# Nanobody designs against an ArnR1-like winged helix-turn-helix protein

The target is an ArnR1-like winged helix-turn-helix domain-containing protein from Methanomicrobia.

Target sequence: MAAKNERKLEVLKFVDQEGEVTSDQLVDTFGMEVHNARMQLQRYWQAGLLYRRMINRKMKQRAYKISEKGLDRISWLEENNQTFSARMRRIVKRMGKRMIT

Starting nanobody, numbered sequentially along the chain: EVQLVESGGGLVQPGGSLRLSCAASGGITSLDIRGWFRQAPGKEREFVAAINWGSGSTAYADSVKGRFTISADNSKNTAYLQMNSLKPEDTAVYYCAKIYSVSRVDWGQGTLVTVSS

The two are predicted to dock like this:
Amino acid sequence: MAAKNERKLEVLKFVDQEGEVTSDQLVDTFGMEVHNARMQLQRYWQAGLLYRRMINRKMKQRAYKISEKGLDRISWLEENNQTFSARMRRIVKRMGKRMIT
Amino acid sequence: EVQLVESGGGLVQPGGSLRLSCAASGGITSLDIRGWFRQAPGKEREFVAAINWGSGSTAYADSVKGRFTISADNSKNTAYLQMNSLKPEDTAVYYCAKIYSVSRVDWGQGTLVTVSS
Repeated sequence: MAAKNERKLEVLKFVDQEGEVTSDQLVDTFGMEVHNARMQLQRYWQAGLLYRRMINRKMKQRAYKISEKGLDRISWLEENNQTFSARMRRIVKRMGKRMIT
Repeated sequence: EVQLVESGGGLVQPGGSLRLSCAASGGITSLDIRGWFRQAPGKEREFVAAINWGSGSTAYADSVKGRFTISADNSKNTAYLQMNSLKPEDTAVYYCAKIYSVSRVDWGQGTLVTVSS
């Protein structure tokens, strides 16, 4: 299995790219076991990273879409591959441009 | 709504020390970056130090490396800035920040640090 942080980033980016996903799409895309796919989406929803809605009440099927907190999490995870000092220099530079106006 | 309350500012002689505290309201997440910025009279607000709450990694501005130390107390939802070997050029209003992204930062009200004979 990929490292947990890499898999989380891949899944969250997939949800963002697709707009809205079901657990079956995670199974098909990442080769996940069905229970693991359901649990991952549930954990991300519980953490506020995704919104969800019921799309089939009889089958208890849910669809998930990325939240604002989820988008911020993606940005944060993409920057994890840099040293924290380098990342902070980049963040501060970007903040400075926003704070000018 | 998150509130950040700074404390520990004051007047100190060159070479002295101060410890700033920033208590935050609201929840803690492992993704939080807590930091300190400062603004001297007539200058723009500048970065001082930050800590990644989840990993414990720290970052410092070059002008404070070796003299300032940022730390965190998870149980009190509080970040600290230990400032040693203070110089007159460290005089500024120090702002605590909770950084969620480049576009979303919660700021404290600021605490004044004056380094003067």

All structures and binding effects described here are computed predictions, and none has been measured.

## CDR1 and its neighbouring loops

Design 1 makes substitutions A50F and V102W in the starting nanobody, which is the first template, and the modelled interaction gets weaker. In the template, Ala50 of CDR2 rests against the target's Phe84 and Met88, while Val102 of CDR3 meets the target's Ile91 and Arg94. The variant has no reliable placement, possibly because one or both rings crowd the helix bearing those residues.

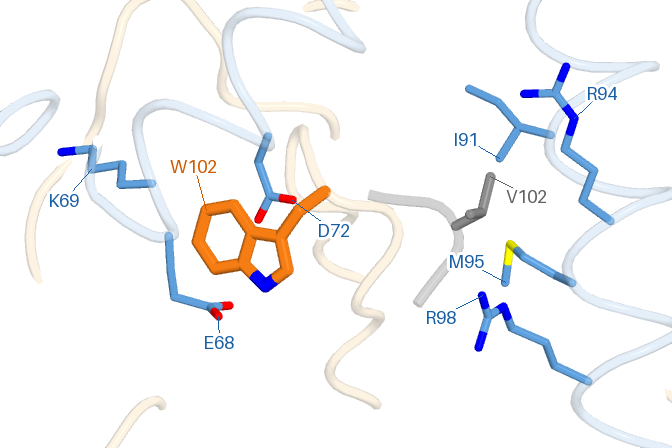
V102W overlaid on the template pose near target Ile91, Arg94 and Met95, with the old side chain gray, the new one orange and target residues blue. Only one of the repeated predictions is pictured each time, with dashes for its possible hydrogen bonds; some don't hold up in repeat predictions, and the text doesn't count them.

Design 2 combines L31I, I33F, I51V and S103D, and the modelled interaction weakens. The template's Ile33 sits against a hydrophobic patch formed by target Trp76, Phe84 and Met88, and Ser103 meets target Arg98. Binder positions 31 and 51 only graze the surface. Phenylalanine may fit the patch poorly, but the variant's pose is too uncertain to tell.

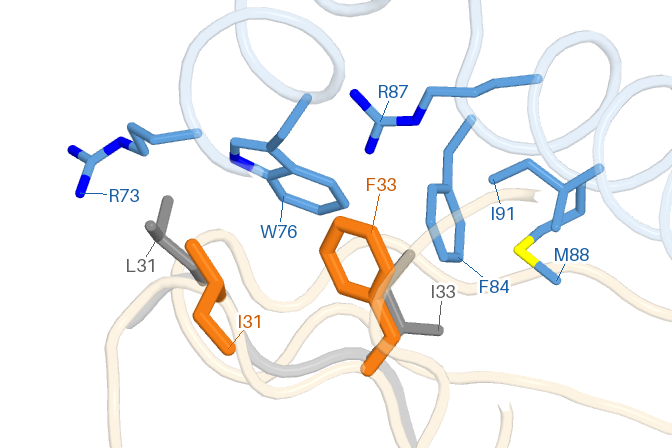
I33F and L31I overlaid on the template pose near target Trp76, Phe84 and Met88.

With I33K and S57Y, design 3 also has a weaker modelled interaction. No dependable pose emerges. Lysine would bring a charge into the patch that Ile33 covers, which is usually costly, and tyrosine adds bulk where Ser57 lies against target Phe84.

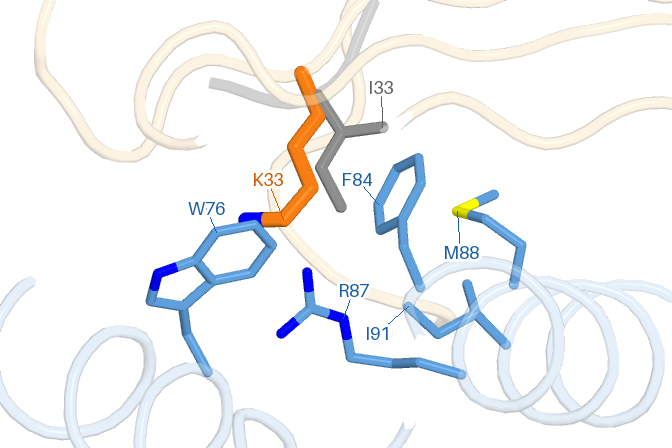
I33K overlaid on the template pose beside target Trp76, Phe84 and Met88.

## CDR2 and the adjoining hydrophobic patch

Design 4 introduces N52S, T58W and A59Y, and the modelled interaction gets stronger. The pose shifts. Whereas Thr58 only brushed the target, Trp58 lies against its Asn5, Glu6, Leu9 and Asn81, with a backbone hydrogen bond to Asn81. Tyr59 keeps alanine's contacts with target Phe84, Ser85 and Met88 and extends to Arg89, while Ser52 stays on Phe84.

Elsewhere, the binder's Ser55 gains a backbone hydrogen bond to target Asn5, and both Ser55 and Ser57 hydrogen-bond to target Asn80, although framework Phe47 leaves target Met88. The broader CDR2 footprint probably explains the gain, and this design becomes the template.

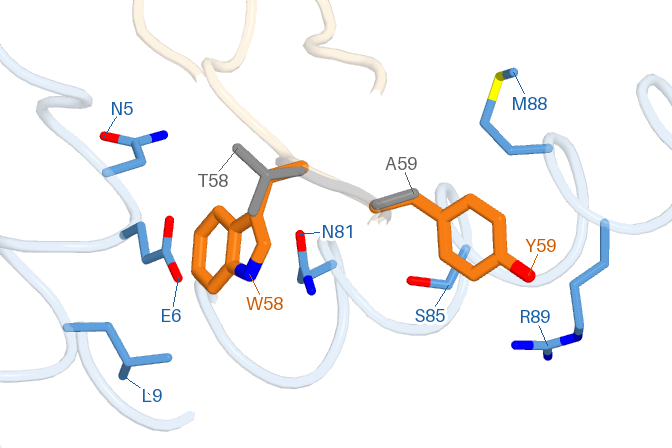
A59Y and T58W near target Asn5, Leu9, Asn81 and Arg89, with the old binder overlaid on the new pose.

In design 5, I33Y, A50G, I51L and S57A together weaken the modelled interaction. The template's Ile33 and Ala50 both contact target Phe84 and Met88, and alanine at 57 cannot supply serine's side-chain hydrogen bond to target Asn80. Without a credible pose, the loss cannot be assigned to any one substitution.

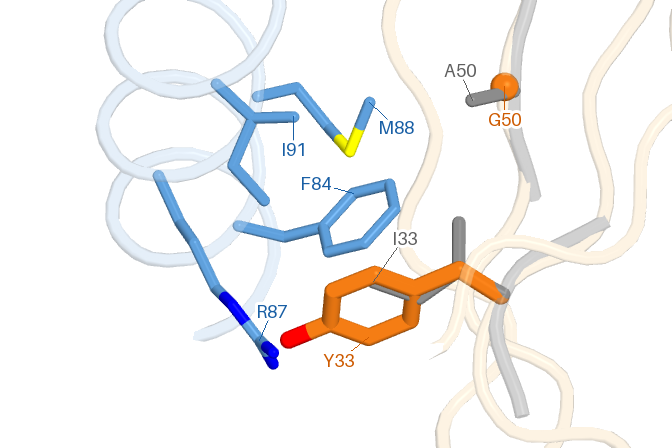
I33Y and A50G overlaid on the template pose near target Phe84 and Met88.

Design 6 pairs I33D with W58T, giving a weaker modelled interaction and no settled pose. Aspartate would place a negative charge against target Phe84 and Met88. Threonine, meanwhile, is probably too short to span the target's Asn5, Glu6 and Leu9 as Trp58 does.

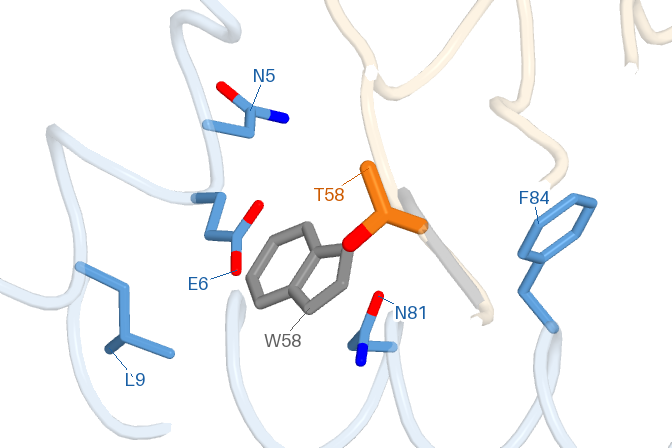
W58T overlaid on the template pose near target Asn5, Glu6, Leu9 and Asn81.

Design 7 carries I33W, S52M, W58H and I99Y, and again the modelled interaction gets weaker. Larger side chains arrive around the target's Phe84, Met88 and Ile91, while histidine offers less surface than Trp58. Crowding and lost coverage are both plausible, since the variant cannot be placed with confidence.

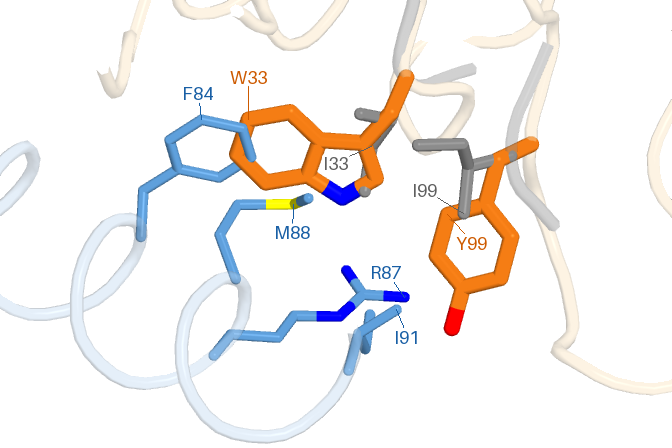
I33W and I99Y overlaid on the template pose near target Phe84, Met88 and Ile91.

## The CDR2 turn and CDR3

S55G and S103D, in design 8, strengthen the modelled interaction. Ser103 was hardly in reach of target Arg98, whereas Asp103 forms a salt bridge with it. Gly55 gives up serine's hydrogen bonds to target Asn5 and Asn80, and the binder's Ser57 loses contact with target Asn81. The charge pair may outweigh these losses, though S103D also appeared in the weaker design 2 and is not tested alone. Both substitutions enter the template.

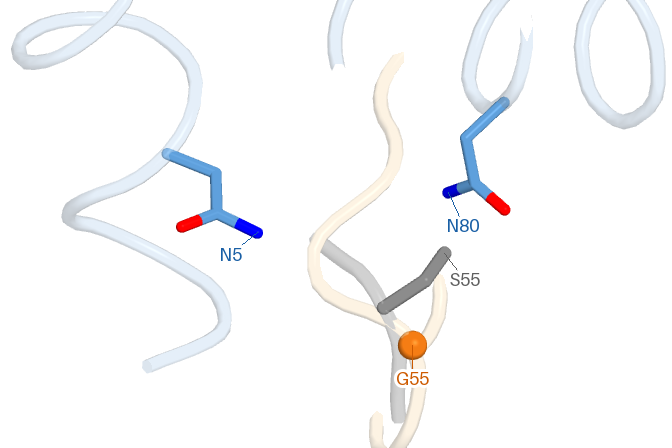
S55G beside target Asn5 and Asn80.

Design 9 rewrites CDR2 with I51W, S52V, W58L and Y59K, and the modelled interaction becomes much weaker. No reliable pose remains. The template's Trp58 and Tyr59 cover target surface from Asn5 and Leu9 across to Met88 and Arg89. Removing both rings probably gives up much of that coverage, and lysine could also be repelled by Arg89.

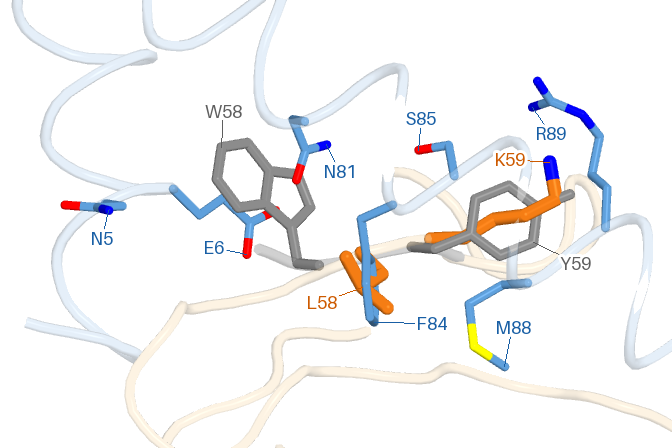
W58L and Y59K overlaid on the template pose near target Asn5, Asn81, Met88 and Arg89.

Design 10 brings in R34T, G55R, S57M and D103S, and the modelled interaction grows stronger. Where Gly55 made only passing contact, Arg55 lies along target Trp76 and Asn80, hydrogen-bonds to Asn80 and restores the backbone hydrogen bond to Asn5. Met57 trades serine's hydrogen bond for wider contact with target Trp76, Asn80, Asn81 and Phe84. Long, flexible side chains seem well suited to this mixed aromatic and polar surface.

The binder's Val102 also gains contact with target Ile91, while position 34 has no stable contact before or after. The salt bridge to target Arg98 disappears, so it is dispensable in this combination. This design is the new template.

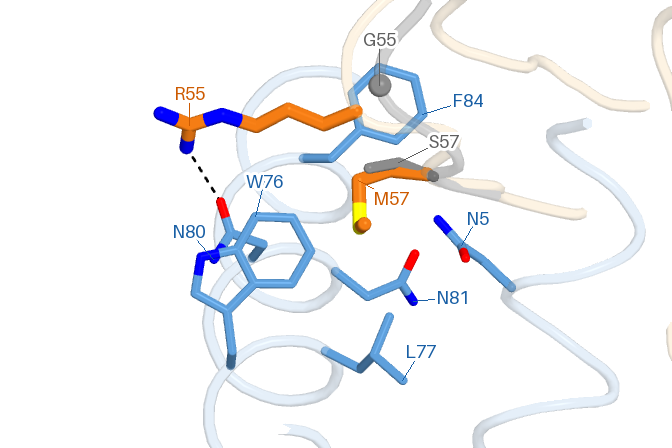
S57M and G55R near target Asn5, Trp76, Asn80, Asn81 and Phe84.

Design 11, with G56S, Y59F and V105F, shows a far weaker modelled interaction and an uncertain pose. Gly56 skirts the target's Ala2 and Asn5 and may allow a backbone shape that serine disfavours. Phe59 keeps the ring but lacks tyrosine's hydroxyl, and Phe105 adds bulk where valine meets target Met95. The template's contacts do not reveal which matters most.

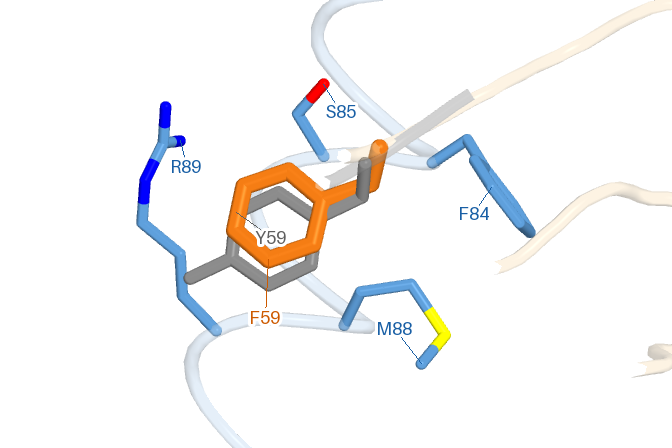
Y59F beside target Phe84, Ser85, Met88 and Arg89.

Design 12 makes A50G, I51Y and V102A, and the result is a stronger modelled interaction. Gly50 loses alanine's contact with target Met88, which framework Phe47 now regains. Ala102 keeps target Ile91 and Arg94 but no longer reaches Met95, and Tyr51, like isoleucine, only skims target Phe84. Smaller side chains might let the binder settle more comfortably, but the contacts do not clearly explain the gain, and A50G was also part of the weaker design 5. All three substitutions pass into the template.

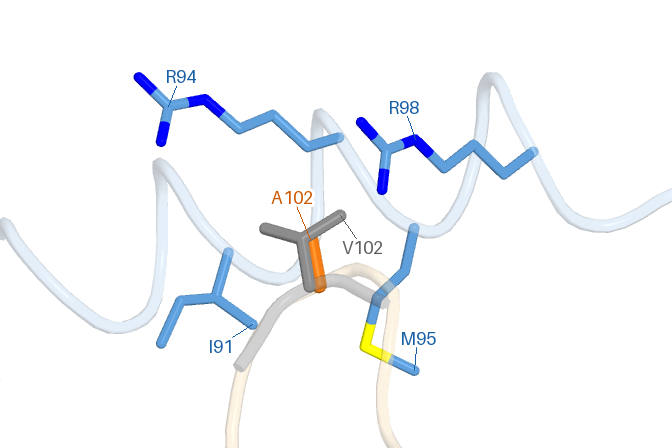
V102A near target Ile91, Arg94 and Met95.

## The surface from target Trp76 to Ile91

After R55L, Y59W and I99S in design 13, the modelled interaction is much weaker. Leucine cannot reproduce Arg55's side-chain hydrogen bonding at target Asn80, and serine offers less nonpolar surface than Ile99 does to target Ile91. Tryptophan may also fit Tyr59's site poorly. These remain inferences, as no trustworthy pose is found.

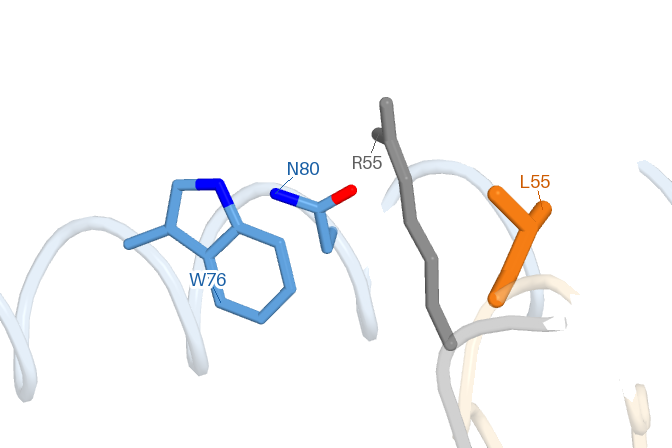
R55L overlaid on the template pose beside target Trp76 and Asn80.

Design 14 combines G50S, Y59P, S101R and S103R, sharply weakening the modelled interaction. Its placement is unresolved. Proline removes Tyr59's ring from target Phe84, Ser85, Met88 and Arg89 and could distort the binder's strand. The new arginines add positive charge to CDR3, which faces the target's own Arg94 and Arg98.

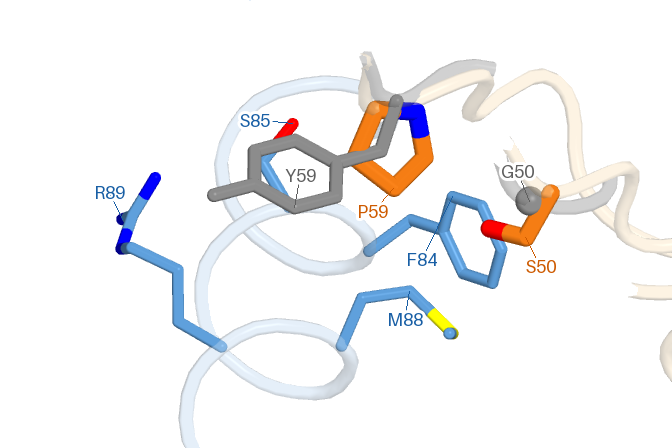
Y59P and G50S overlaid on the template pose near target Phe84, Met88 and Arg89.

In design 15, I33Q, Y51I and I99M leave the modelled interaction far weaker, with no convincing pose. Glutamine puts a polar amide where Ile33 meets target Phe84 and Met88, and methionine changes the shape presented to target Ile91. Restoring isoleucine at 51 alters little direct contact, though an indirect effect is possible.

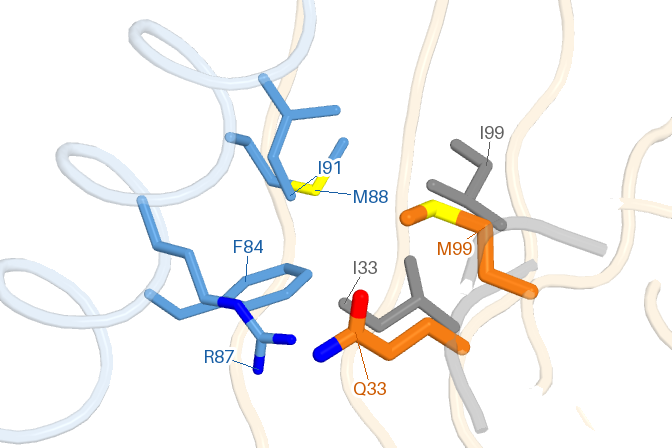
I33Q and I99M overlaid on the template pose near target Phe84, Met88 and Ile91.

Design 16 carries S52M, R55N and G56L, and the modelled interaction weakens greatly. Here the binder does find a pose, though a shifted one. Met52 still contacts target Phe84 and Leu56 leans on target Asn5, but Asn55 holds no lasting contact. Arg55's hydrogen bonds to target Asn5 and Asn80 and its contact with Trp76 are gone, which probably contributes to the loss.

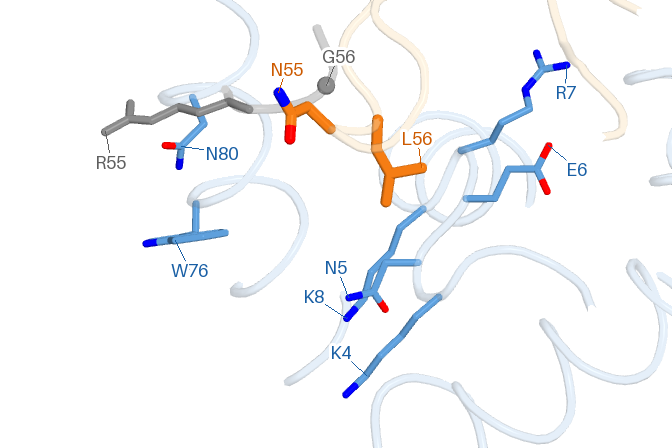
R55N and G56L near target Asn5, Trp76 and Asn80.

Design 17 pairs I33F with Y100K and has a much weaker modelled interaction. The pose is again unreliable. Tyr100 has no consistent target contact in the template, so suspicion falls on the larger ring beside target Phe84 and Met88, as in design 2. However, Tyr100 could be supporting the shape of CDR3.

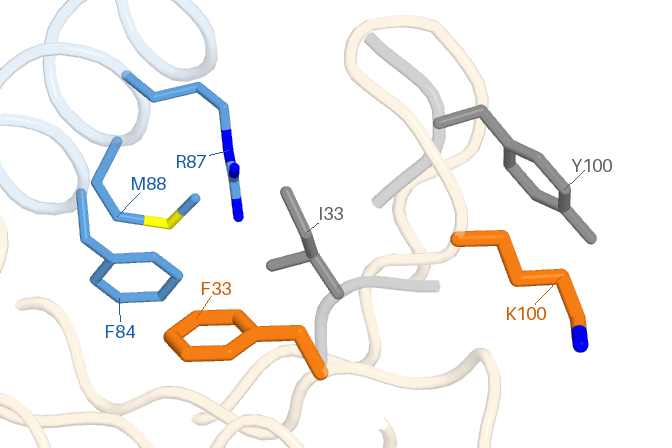
I33F and Y100K, with target Phe84, Arg87 and Met88.

With S52K, M57S and W58T, design 18 makes the modelled interaction far weaker and cannot be positioned reliably. Shortening Met57 and Trp58 probably uncovers much of the target around Asn5, Leu9, Trp76 and Asn81, while lysine introduces a charge next to its Phe84.

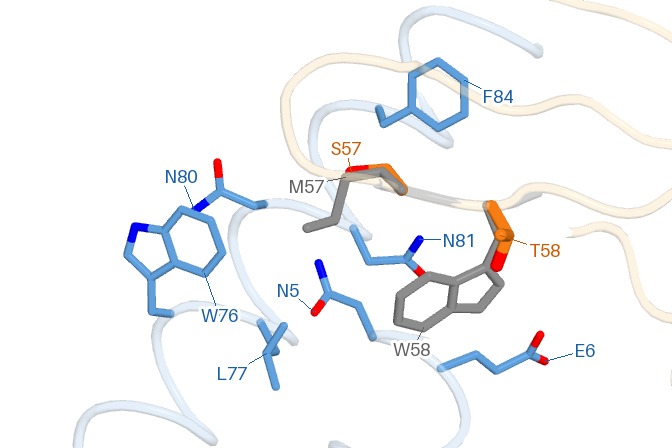
W58T and M57S overlaid on the template pose near target Asn5, Trp76, Asn81 and Phe84.

## What the target wants from a binder

Design 12 is the best overall, with a confidently predicted interface and a modelled interaction far stronger than the starting nanobody's. It carries R34T, A50G, I51Y, N52S, S55R, S57M, T58W, A59Y and V102A.

Final sequence: EVQLVESGGGLVQPGGSLRLSCAASGGITSLDITGWFRQAPGKEREFVAGYSWGRGMWYYADSVKGRFTISADNSKNTAYLQMNSLKPEDTAVYYCAKIYSASRVDWGQGTLVTVSS

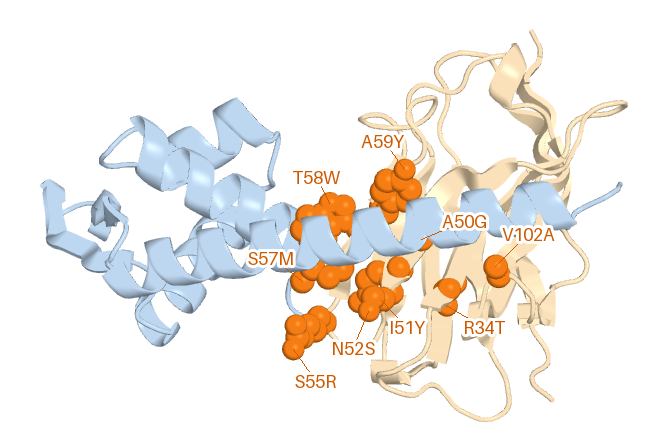
The final complex, with the target pale blue, the binder pale orange and side chains that differ from the start as orange spheres.

The predictions favor a broad CDR2 contact. Binder position 58 suits tryptophan, reaching target Asn5, Glu6, Leu9 and Asn81, and position 59 suits tyrosine, spanning target Phe84 to Arg89. At target Trp76 and Asn80, the favored pairing is a long hydrogen-bonding arginine at 55 with a flexible, nonpolar methionine at 57. The binder's Tyr60 adds a hydrogen bond to target Glu6.

Around target Phe84 and Met88, the models prefer a compact hydrophobic Ile33, with small residues at 50 and 52. Farther along, the binder's Ile99 and Ala102 meet target Ile91, and its Phe47, Phe37, Val105 and Trp107 extend nonpolar coverage over target Met88, Val92 and Met95. A salt bridge to target Arg98 appears optional.

The predictions argue against aromatic, polar or charged replacements for Ile33, against replacing Trp58 or Tyr59, against shortening Arg55 or enlarging Gly56, and against extra bulk or positive charge in CDR3. Every design changes several positions together, so these preferences describe combinations more securely than single residues.